Q: The target is a 4Fe-4S dicluster domain-containing protein from the Terrabacteria group, possibly one domain of it: MYYVTVDIDLCEACGDCVATCPNDAFVMSETDGKEHAEFVGDDDCIGCESCVAVCPTGALTLVEM

The starting binder is an antibody Fv: VH: QVQLVQSGAEVKKPGSSVKVSCKASGGTSRVHGISWVRQAPGQGLEWMGWIIPFFGATNYAQKFQGRVIITADESSNTAYMELNSLKSEDTAVYYCAKIKVALFFGGGPLARERFEIWGQGTMVTVSS VL: DIVLTQTPLSLPVSLGDQASISCRSSQSLLNEYFGNQLHWYLQKPGQSPKLLIYKASKRFSGVPDRFSGSGSGTDFTLKISRVEAEDLGVYFCSQDNDDGSGTFGAGTKLELK

A model of the two together, with the target as the first chain:
């Protein structure tokens, strides 16, 4: 089972992870007026790391559980 | 919200070429693919090829190999499809459509041809 | 090469009917990592196609719940529980396991009796 954490402070809200995820594990969300990616792919993430690879700021970390 | 806006209708003579544009607007993502699909009058949908500008990758349907050139200008968020040596059978509506792109386990780009958003279509008529 | 075969090619209905459209693939579309790579589109007269169902069973954003998809591997079905006038048009299935001439089925025209 895989999970991706998003560092909201590093996220630039570019949407690249949403666009690249083959299993639709991200949505764009807002916290305290700041737009950012949010991981919503609890059972659908396959651990392919596409999202990590395309993130321009390194805001995303894959965690295997 | 992403929108795809295509260039206007064209009338061409056999043997000439056509270049159709597809401009993406309303999104911030650089990681996307554009696929080209055509539909002759009264007919089904026919895939022509795709481009993934961020990775500099293209793929063409074998039927169109050697006649089609798909390019992109990232600065204007515009993709282009050029079809050469036109024949009357090329009369069709030409669509661009946004597709998803993945980096499969650190490999090269992989197009997922789930056509989520379509342009309005460009009618190309080839007549003598 | 993958071949997608849609049946029927024409489906006459009355409004309020249940409709069922089949798409059969010459090869399995079940991907180990991405699931069933079979998608459904509706093209209304004079319009661009629009995505309805992806990965066999997932409704795309804004698609009414009267549309449902099922099936796995080679046999797939799109169902409309109660046909409305806005549902009329041509339905296409597509696959994305293999680039080529077999990307789309031939279409099923849903039309009034």
């Amino acid at each position: 089972m895989y999970y991706v954490t998003v560092d909201i402070d590093l996220c630039e809200a570019c949407g690249d992870c949403v666009a690249t995820c083959p299993n639709d594990a991200f949505v764009m969300s807002e916290t305290d007026g700041k737009e950012h990616a949010e991981f919503v792919g609890d059972d659908d993430c396959i651990g392919c790391e596409s999202c990590v690879a395309v993130c321009p700021t390194g805001a995303l970390t894959l965690v295997e559980m | 919200q992403v929108q795809l806006v295509q260039s206007g209708a064209e009338v061409k003579k056999p043997g000439s070429s056509v270049k159709v544009s597809c401009k993406a607007s309303g999104g911030t993502s650089r990681v996307h693919g554009i696929s080209w699909v055509r539909q002759a009058p009264g007919q089904g949908l026919e895939w022509m090829g795709w481009i993934i500008p961020f990775f500099g990758a293209t793929n063409y349907a074998q039927k169109f190999q050697g006649r089609v050139i798909i390019t992109a200008d990232e600065s204007s968020n515009t993709a282009y499809m050029e079809l050469n040596s036109l024949k009357s059978e090329d009369t069709a509506v030409y669509y661009c459509a946004k597709i998803k792109v993945a980096l499969f386990f650190g490999g090269g780009p992989l197009a997922r041809e789930r056509f989520e958003i379509w342009g309005q279509g460009t009618m190309v008529t080839v007549s003598s | 090469d993958i071949v997608l075969t849609q049946t029927p090619l024409s489906l006459p209905v009355s409004l309020g009917d249940q409709a069922s459209i089949s798409c059969r693939s010459s090869q399995s579309l079940l991907n180990e990592y991405f699931g069933n790579q079979l998608h459904w589109y509706l093209q209304k007269p004079g319009q661009s196609p629009k995505l309805l169902i992806y990965k066999a069973s997932k409704r795309f954003s804004g698609v009414p719940d009267r549309f449902s998809g099922s099936g796995s591997g080679t046999d797939f079905t799109l169902k409309i529980s109660r046909v409305e006038a806005e549902d009329l048009g041509v339905y296409f299935c597509s696959q994305d396991n293999d680039d080529g001439s077999g990307t789309f089925g031939a279409g099923t025209k849903l039309e009034l009796k």

Where do they meet?

A: All structures and binding effects discussed here are computed, not measured. The site combines the target's helical residues Asp16, Val18 to Thr20, Ser50, Ala53 and Val54 with loop residues Ala13 to Gly15, Cys21 to Asp24, Ile46, Cys48 and Glu49. Heavy-chain CDR-H1 sits by target Cys14 and Asp16, CDR-H3 reaches from Asp24 across to Cys48 and Ser50, and the light chain meets Pro22, Asn23 and Ile46.

Numbering is sequential along each chain. Each trial is compared with the parent sequence, meaning the best design so far.

Q: What happens with heavy-chain Phe105Tyr?

A: Predicted binding is reduced. This CDR-H3 phenylalanine rests against target Gly47 and Cys48 and shares a backbone hydrogen bond with Cys48. Tyrosine adds only a hydroxyl, but the variant cannot be placed reliably, so the cause is unclear.

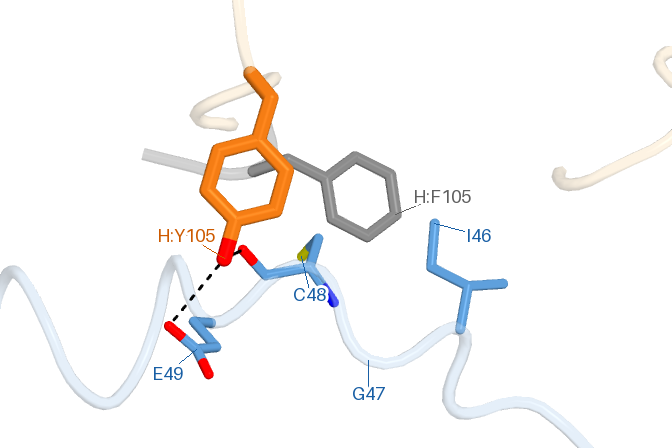
Heavy-chain Phe105Tyr near target Ile46 to Glu49, with the old side chain gray, the new one orange and target residues blue. Here and below, any dashes link polar atoms that lie close in one sampled model; the text goes by what most predictions agree on, which may be fewer bonds.

Q: And heavy-chain Ser29Thr?

A: Predicted binding is essentially unchanged. The CDR-H1 serine hydrogen-bonds to target Cys14 and Asp16, whereas threonine, with its extra methyl, lies against Gly15, Asp16 and Ala19. Heavy-chain Thr28 and Val31 also let go of Cys14 and Asp16, respectively. The new packing may offset these losses.

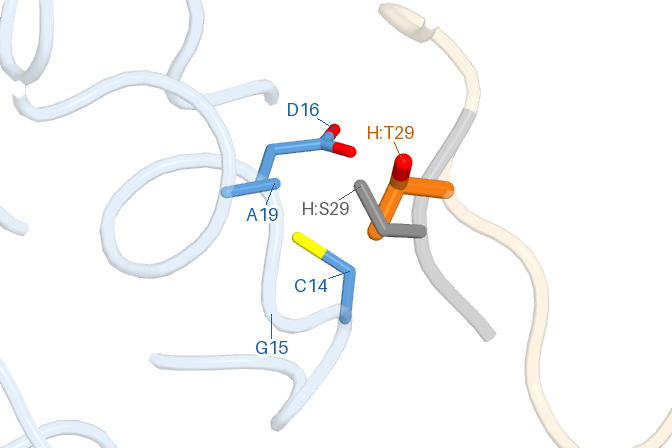
Heavy-chain Ser29Thr beside target Cys14, Gly15, Asp16 and Ala19.

Q: What about light-chain Tyr33Asp?

A: Affinity is expected to stay about the same. Either CDR-L1 residue touches target Ile46 and hydrogen-bonds to Asn23 through its backbone, so the ring appears dispensable. Some heavy-chain contacts with target Cys14 and Asp16 disappear without evident cost.

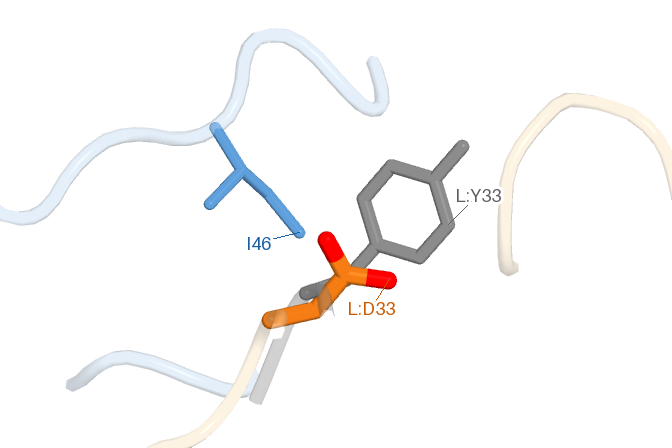
Light-chain Tyr33Asp beside target Ile46.

Q: And light-chain Tyr33Arg?

A: This replacement is predicted to diminish binding. No dependable structure shows what becomes of the contacts with target Asn23 and Ile46. Since aspartate is tolerated, arginine's length or positive charge is a likelier cause than the missing ring.

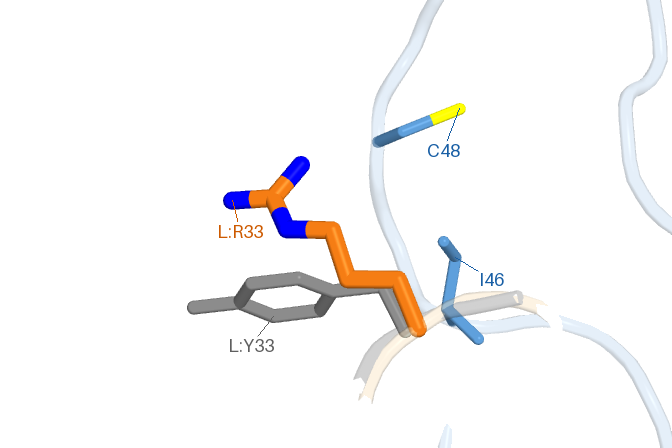
Light-chain Tyr33Arg near target Ile46 and Cys48.

Q: How does heavy-chain His32Tyr/Val101Pro/Glu113Asn fare?

A: The combination is computed to be roughly neutral. Positions 32 in CDR-H1 and 113 in CDR-H3 have no lasting target contact before or after. Proline, which lacks an amide hydrogen, loses Val101's backbone hydrogen bond to target Thr20 and only grazes Ala19 and Thr20. Backbone bonds to target Cys14 and Cys48 also go, while heavy-chain Phe54 and Phe55 take over from Leu103 against target Val54, perhaps compensating.

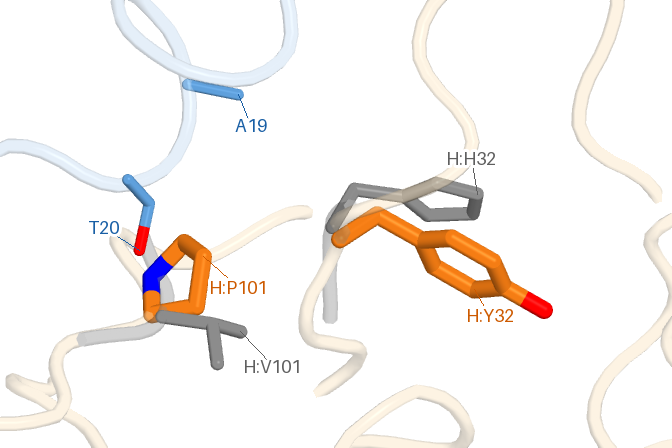
Heavy-chain Val101Pro and His32Tyr with target Ala19 and Thr20.

Q: What does heavy-chain Gly106Asn do?

A: It leaves predicted binding about unchanged. The CDR-H3 glycine just brushes target Cys48, while asparagine hydrogen-bonds to Glu49. Such a bond may gain little because both partners can already bond to water.

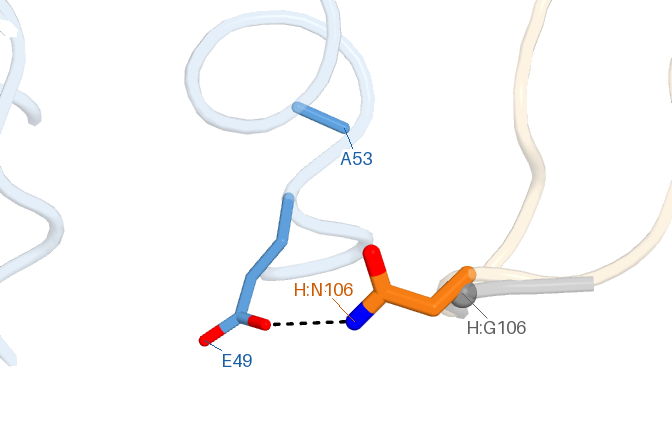
Heavy-chain Gly106Asn near target Glu49 and Ala53.

Q: And heavy-chain Phe104Ser?

A: This variant is expected to be a weaker binder. Phe104 has no persistent target contact, and the serine variant's placement is uncertain, so contacts do not explain the result. CDR-H3 may need a hydrophobic side chain here to hold its shape.

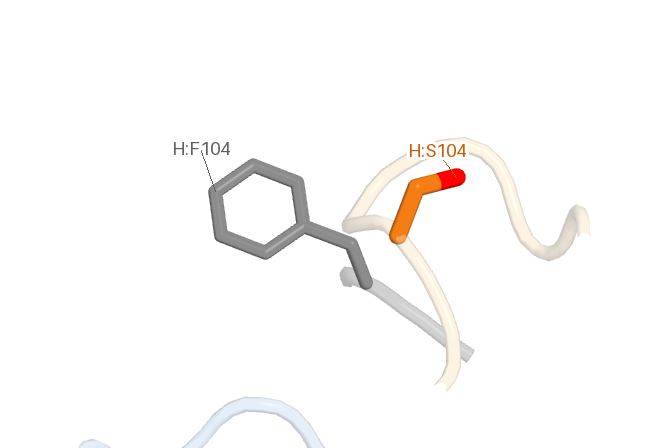
Heavy-chain Phe104Ser, with no target residue close enough to draw.

Q: What comes of light-chain Gln37Arg?

A: Predicted affinity hardly moves. Neither residue engages the target steadily from this CDR-L1 position, so the added charge apparently finds no partner.

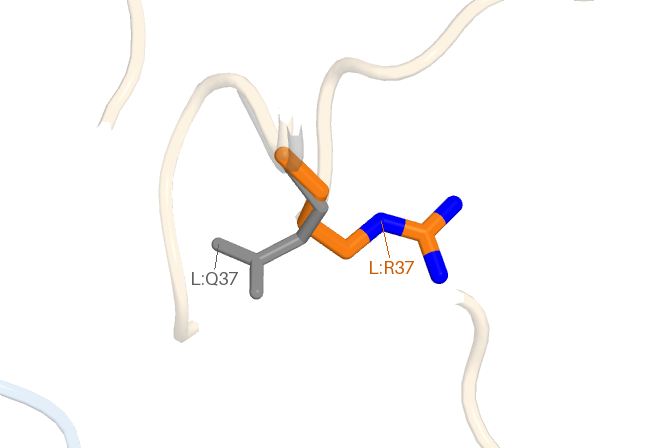
Light-chain Gln37Arg, with no target residue within drawing range.

Q: What about heavy-chain Ser29Gly together with light-chain Phe34Tyr/Lys55Leu?

A: The set is computed to be unfavorable. In the parent sequence, heavy-chain Ser29 bonds to target Cys14 and Asp16, light-chain Phe34 leans on Pro22, and light-chain Lys55 in CDR-L2 bonds to Asn23 and the Pro22 backbone. Glycine and leucine cannot form side-chain hydrogen bonds, which may matter, but the variant has no trustworthy structure and no single replacement can be blamed.

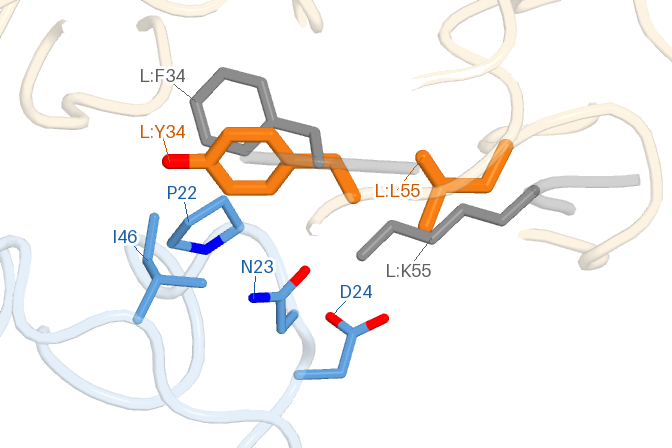
Light-chain Phe34Tyr/Lys55Leu near target Pro22, Asn23, Asp24 and Ile46.

Q: And heavy-chain Ala102Val/Leu103Gly/Phe105Leu?

A: Together they are expected to reduce affinity. The original CDR-H3 residues cover target Pro22, then Ser50 and Val54, then Gly47 and Cys48, respectively. Glycine could remove packing and loosen the loop, but the new arrangement is unresolved and the three effects cannot be separated.

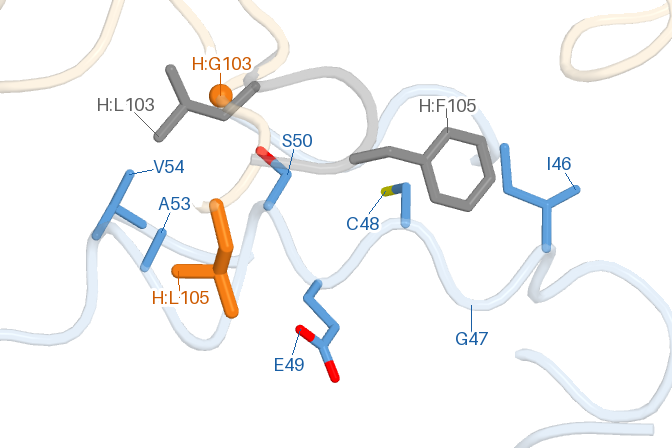
Heavy-chain Leu103Gly/Phe105Leu with target Ile46 to Ser50, Ala53 and Val54.

Q: What happens with heavy-chain Phe104Leu?

A: Predicted binding is improved, and this becomes the parent sequence. Leucine settles against target Cys48, where phenylalanine has no stable contact. Heavy-chain Ala102 and Leu103 leave target Pro22 and Val54, but heavy-chain Glu116 also moves away from the like-charged target Asp24. Given the serine result, the position seems to prefer a hydrophobic side chain, with leucine fitting better than a ring.

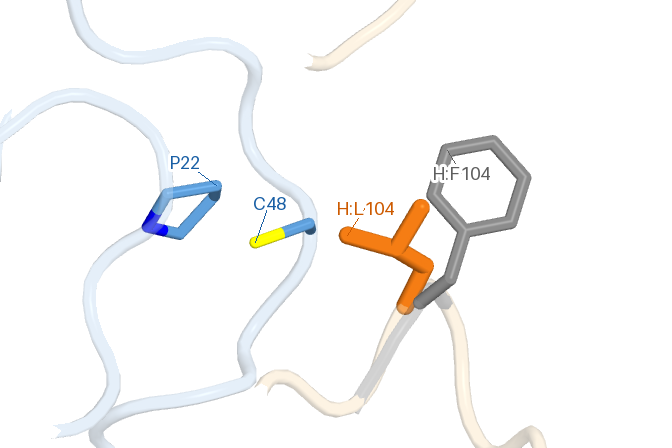
Heavy-chain Phe104Leu near target Pro22 and Cys48.

Q: And heavy-chain Lys100Arg?

A: Predicted binding is much the same, so the replacement is not kept. Both CDR-H3 residues form a salt bridge with target Asp24, suggesting that either positive group serves. Lysine's packing against Ala19 is lost, while heavy-chain Arg30 picks up target Pro56.

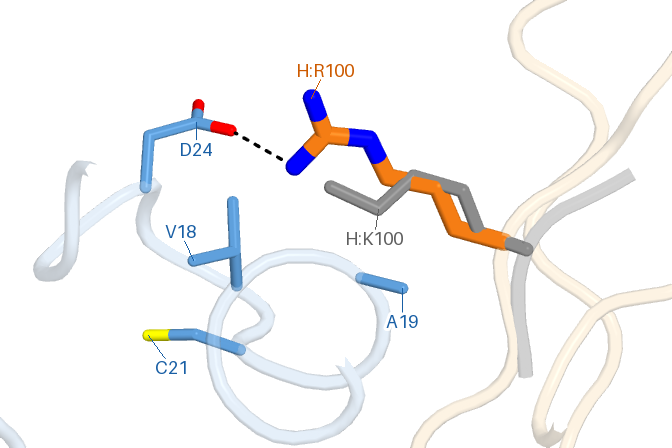
Heavy-chain Lys100Arg with target Val18, Ala19, Cys21 and Asp24.

Q: How about heavy-chain Thr28Ser/Lys100Arg/Val101Phe?

A: This trial is predicted to boost binding, and all three replacements join the parent sequence. Ser28 only skims target Cys14, losing threonine's hydrogen bond. Arg100 touches Ala19 as lysine does but lacks the Asp24 salt bridge, and Phe101 retains the backbone bond to Thr20. These contacts do not explain the gain. Lys100Arg alone is neutral, which points to the other replacements or to the combination.

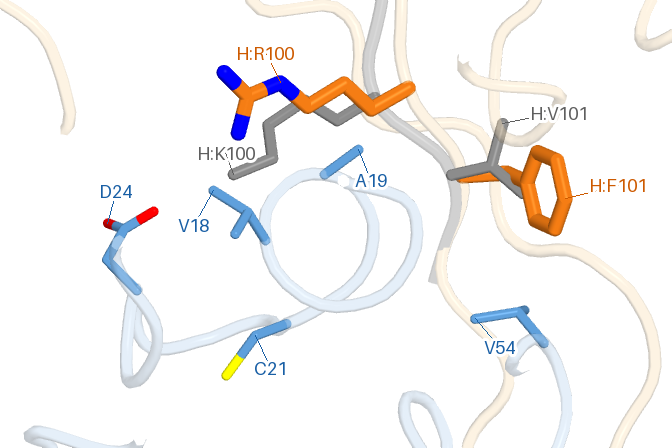
Heavy-chain Lys100Arg/Val101Phe with target Val18, Ala19, Cys21, Asp24 and Val54.

Q: What does heavy-chain Ser29Asp do?

A: It is expected to reduce affinity. Serine's hydrogen bond to target Asp16 disappears, aspartate finds no steady partner, and neighboring heavy-chain Arg30 loses its backbone bond to Asp16. Repulsion between the carboxylates is plausible, especially as uncharged threonine is tolerated in the earlier trial.

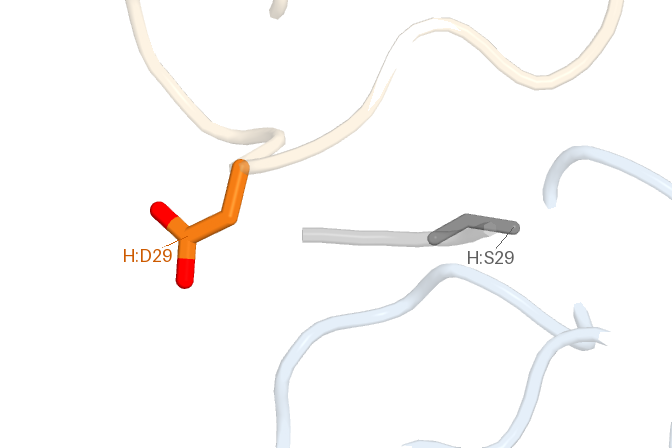
Heavy-chain Ser29Asp, with the old binder laid onto the new pose and no target residue close enough to draw.

Q: And light-chain Tyr54Phe?

A: Predicted binding is effectively unchanged. This framework residue makes only glancing contact with target Asp24 either way, so its hydroxyl seems to contribute little.

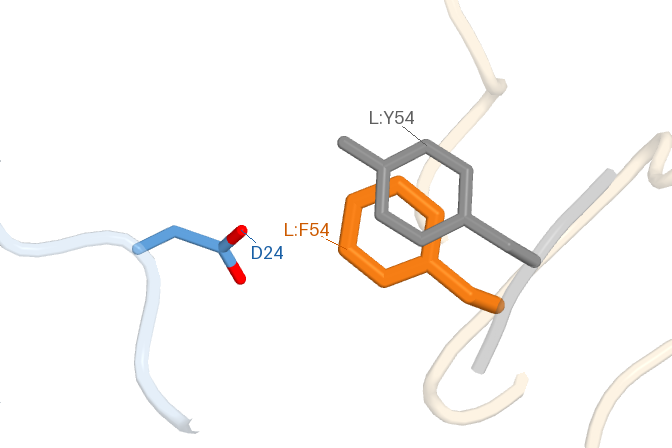
Light-chain Tyr54Phe beside target Asp24.

Q: What about heavy-chain Phe105Lys?

A: The variant is expected to be a far stronger binder and becomes the parent sequence. Lysine gives up phenylalanine's contacts with target Gly47 and Cys48 and forms no lasting ones itself. Elsewhere in the heavy chain, Arg100 gains packing against target Pro22, Phe101 a backbone-to-backbone bond with Thr20, and Leu103 packing against Glu49. A flexible, charged side chain may let the loop resettle while complementing the acidic target, which tyrosine would not be expected to do.

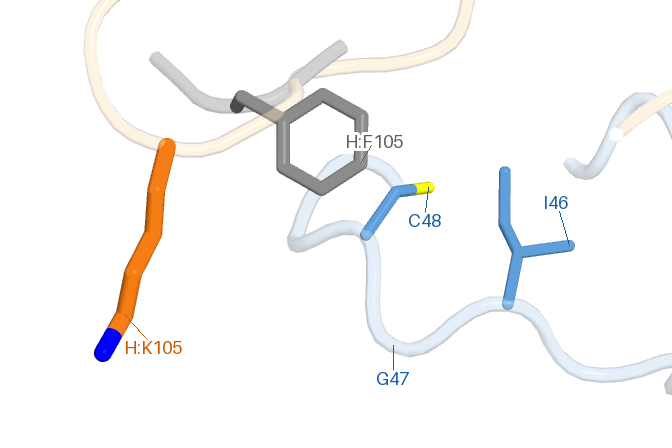
Heavy-chain Phe105Lys near target Ile46, Gly47 and Cys48.

Q: Which design is best overall?

A: It carries heavy-chain Thr28Ser/Lys100Arg/Val101Phe/Phe104Leu/Phe105Lys with the original light chain. Its predicted binding is greatly improved over the start, and its interface is modelled with confidence.

Its sequence is: VH: QVQLVQSGAEVKKPGSSVKVSCKASGGSSRVHGISWVRQAPGQGLEWMGWIIPFFGATNYAQKFQGRVIITADESSNTAYMELNSLKSEDTAVYYCAKIRFALLKGGGPLARERFEIWGQGTMVTVSS VL: DIVLTQTPLSLPVSLGDQASISCRSSQSLLNEYFGNQLHWYLQKPGQSPKLLIYKASKRFSGVPDRFSGSGSGTDFTLKISRVEAEDLGVYFCSQDNDDGSGTFGAGTKLELK

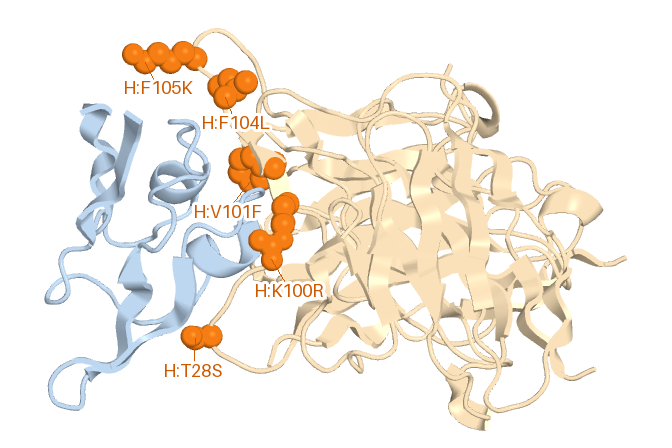
The whole final complex, with the target pale blue, the binder pale orange and side chains that differ from the start as orange spheres.

Q: What does this target want from a binder?

A: The predictions favor a CDR-H3 that combines positive charge with hydrophobic packing. In the final model, heavy-chain Arg100 and Arg114 both form salt bridges with target Asp24. Heavy-chain Phe101, Ala102 and Leu103 cover target Thr20, Cys48 to Ser50 and Val54, supported by backbone hydrogen bonds. Leucine is preferred at heavy-chain 104 and lysine at 105, the latter apparently acting indirectly.

On the flanks, the favored design offers hydrogen bonds to target Asp16 from heavy-chain Ser29, Arg30 and His32. Light-chain Phe34 lays a ring against target Pro22 and Ile46, and light-chain Lys55 donates hydrogen bonds to Pro22 and Asn23.

The predictions disfavor aspartate at heavy-chain 29, serine at 104 and tyrosine at 105, as well as arginine at light-chain 33. Even against this acidic target, added positive charge is expected to help only where the position suits it.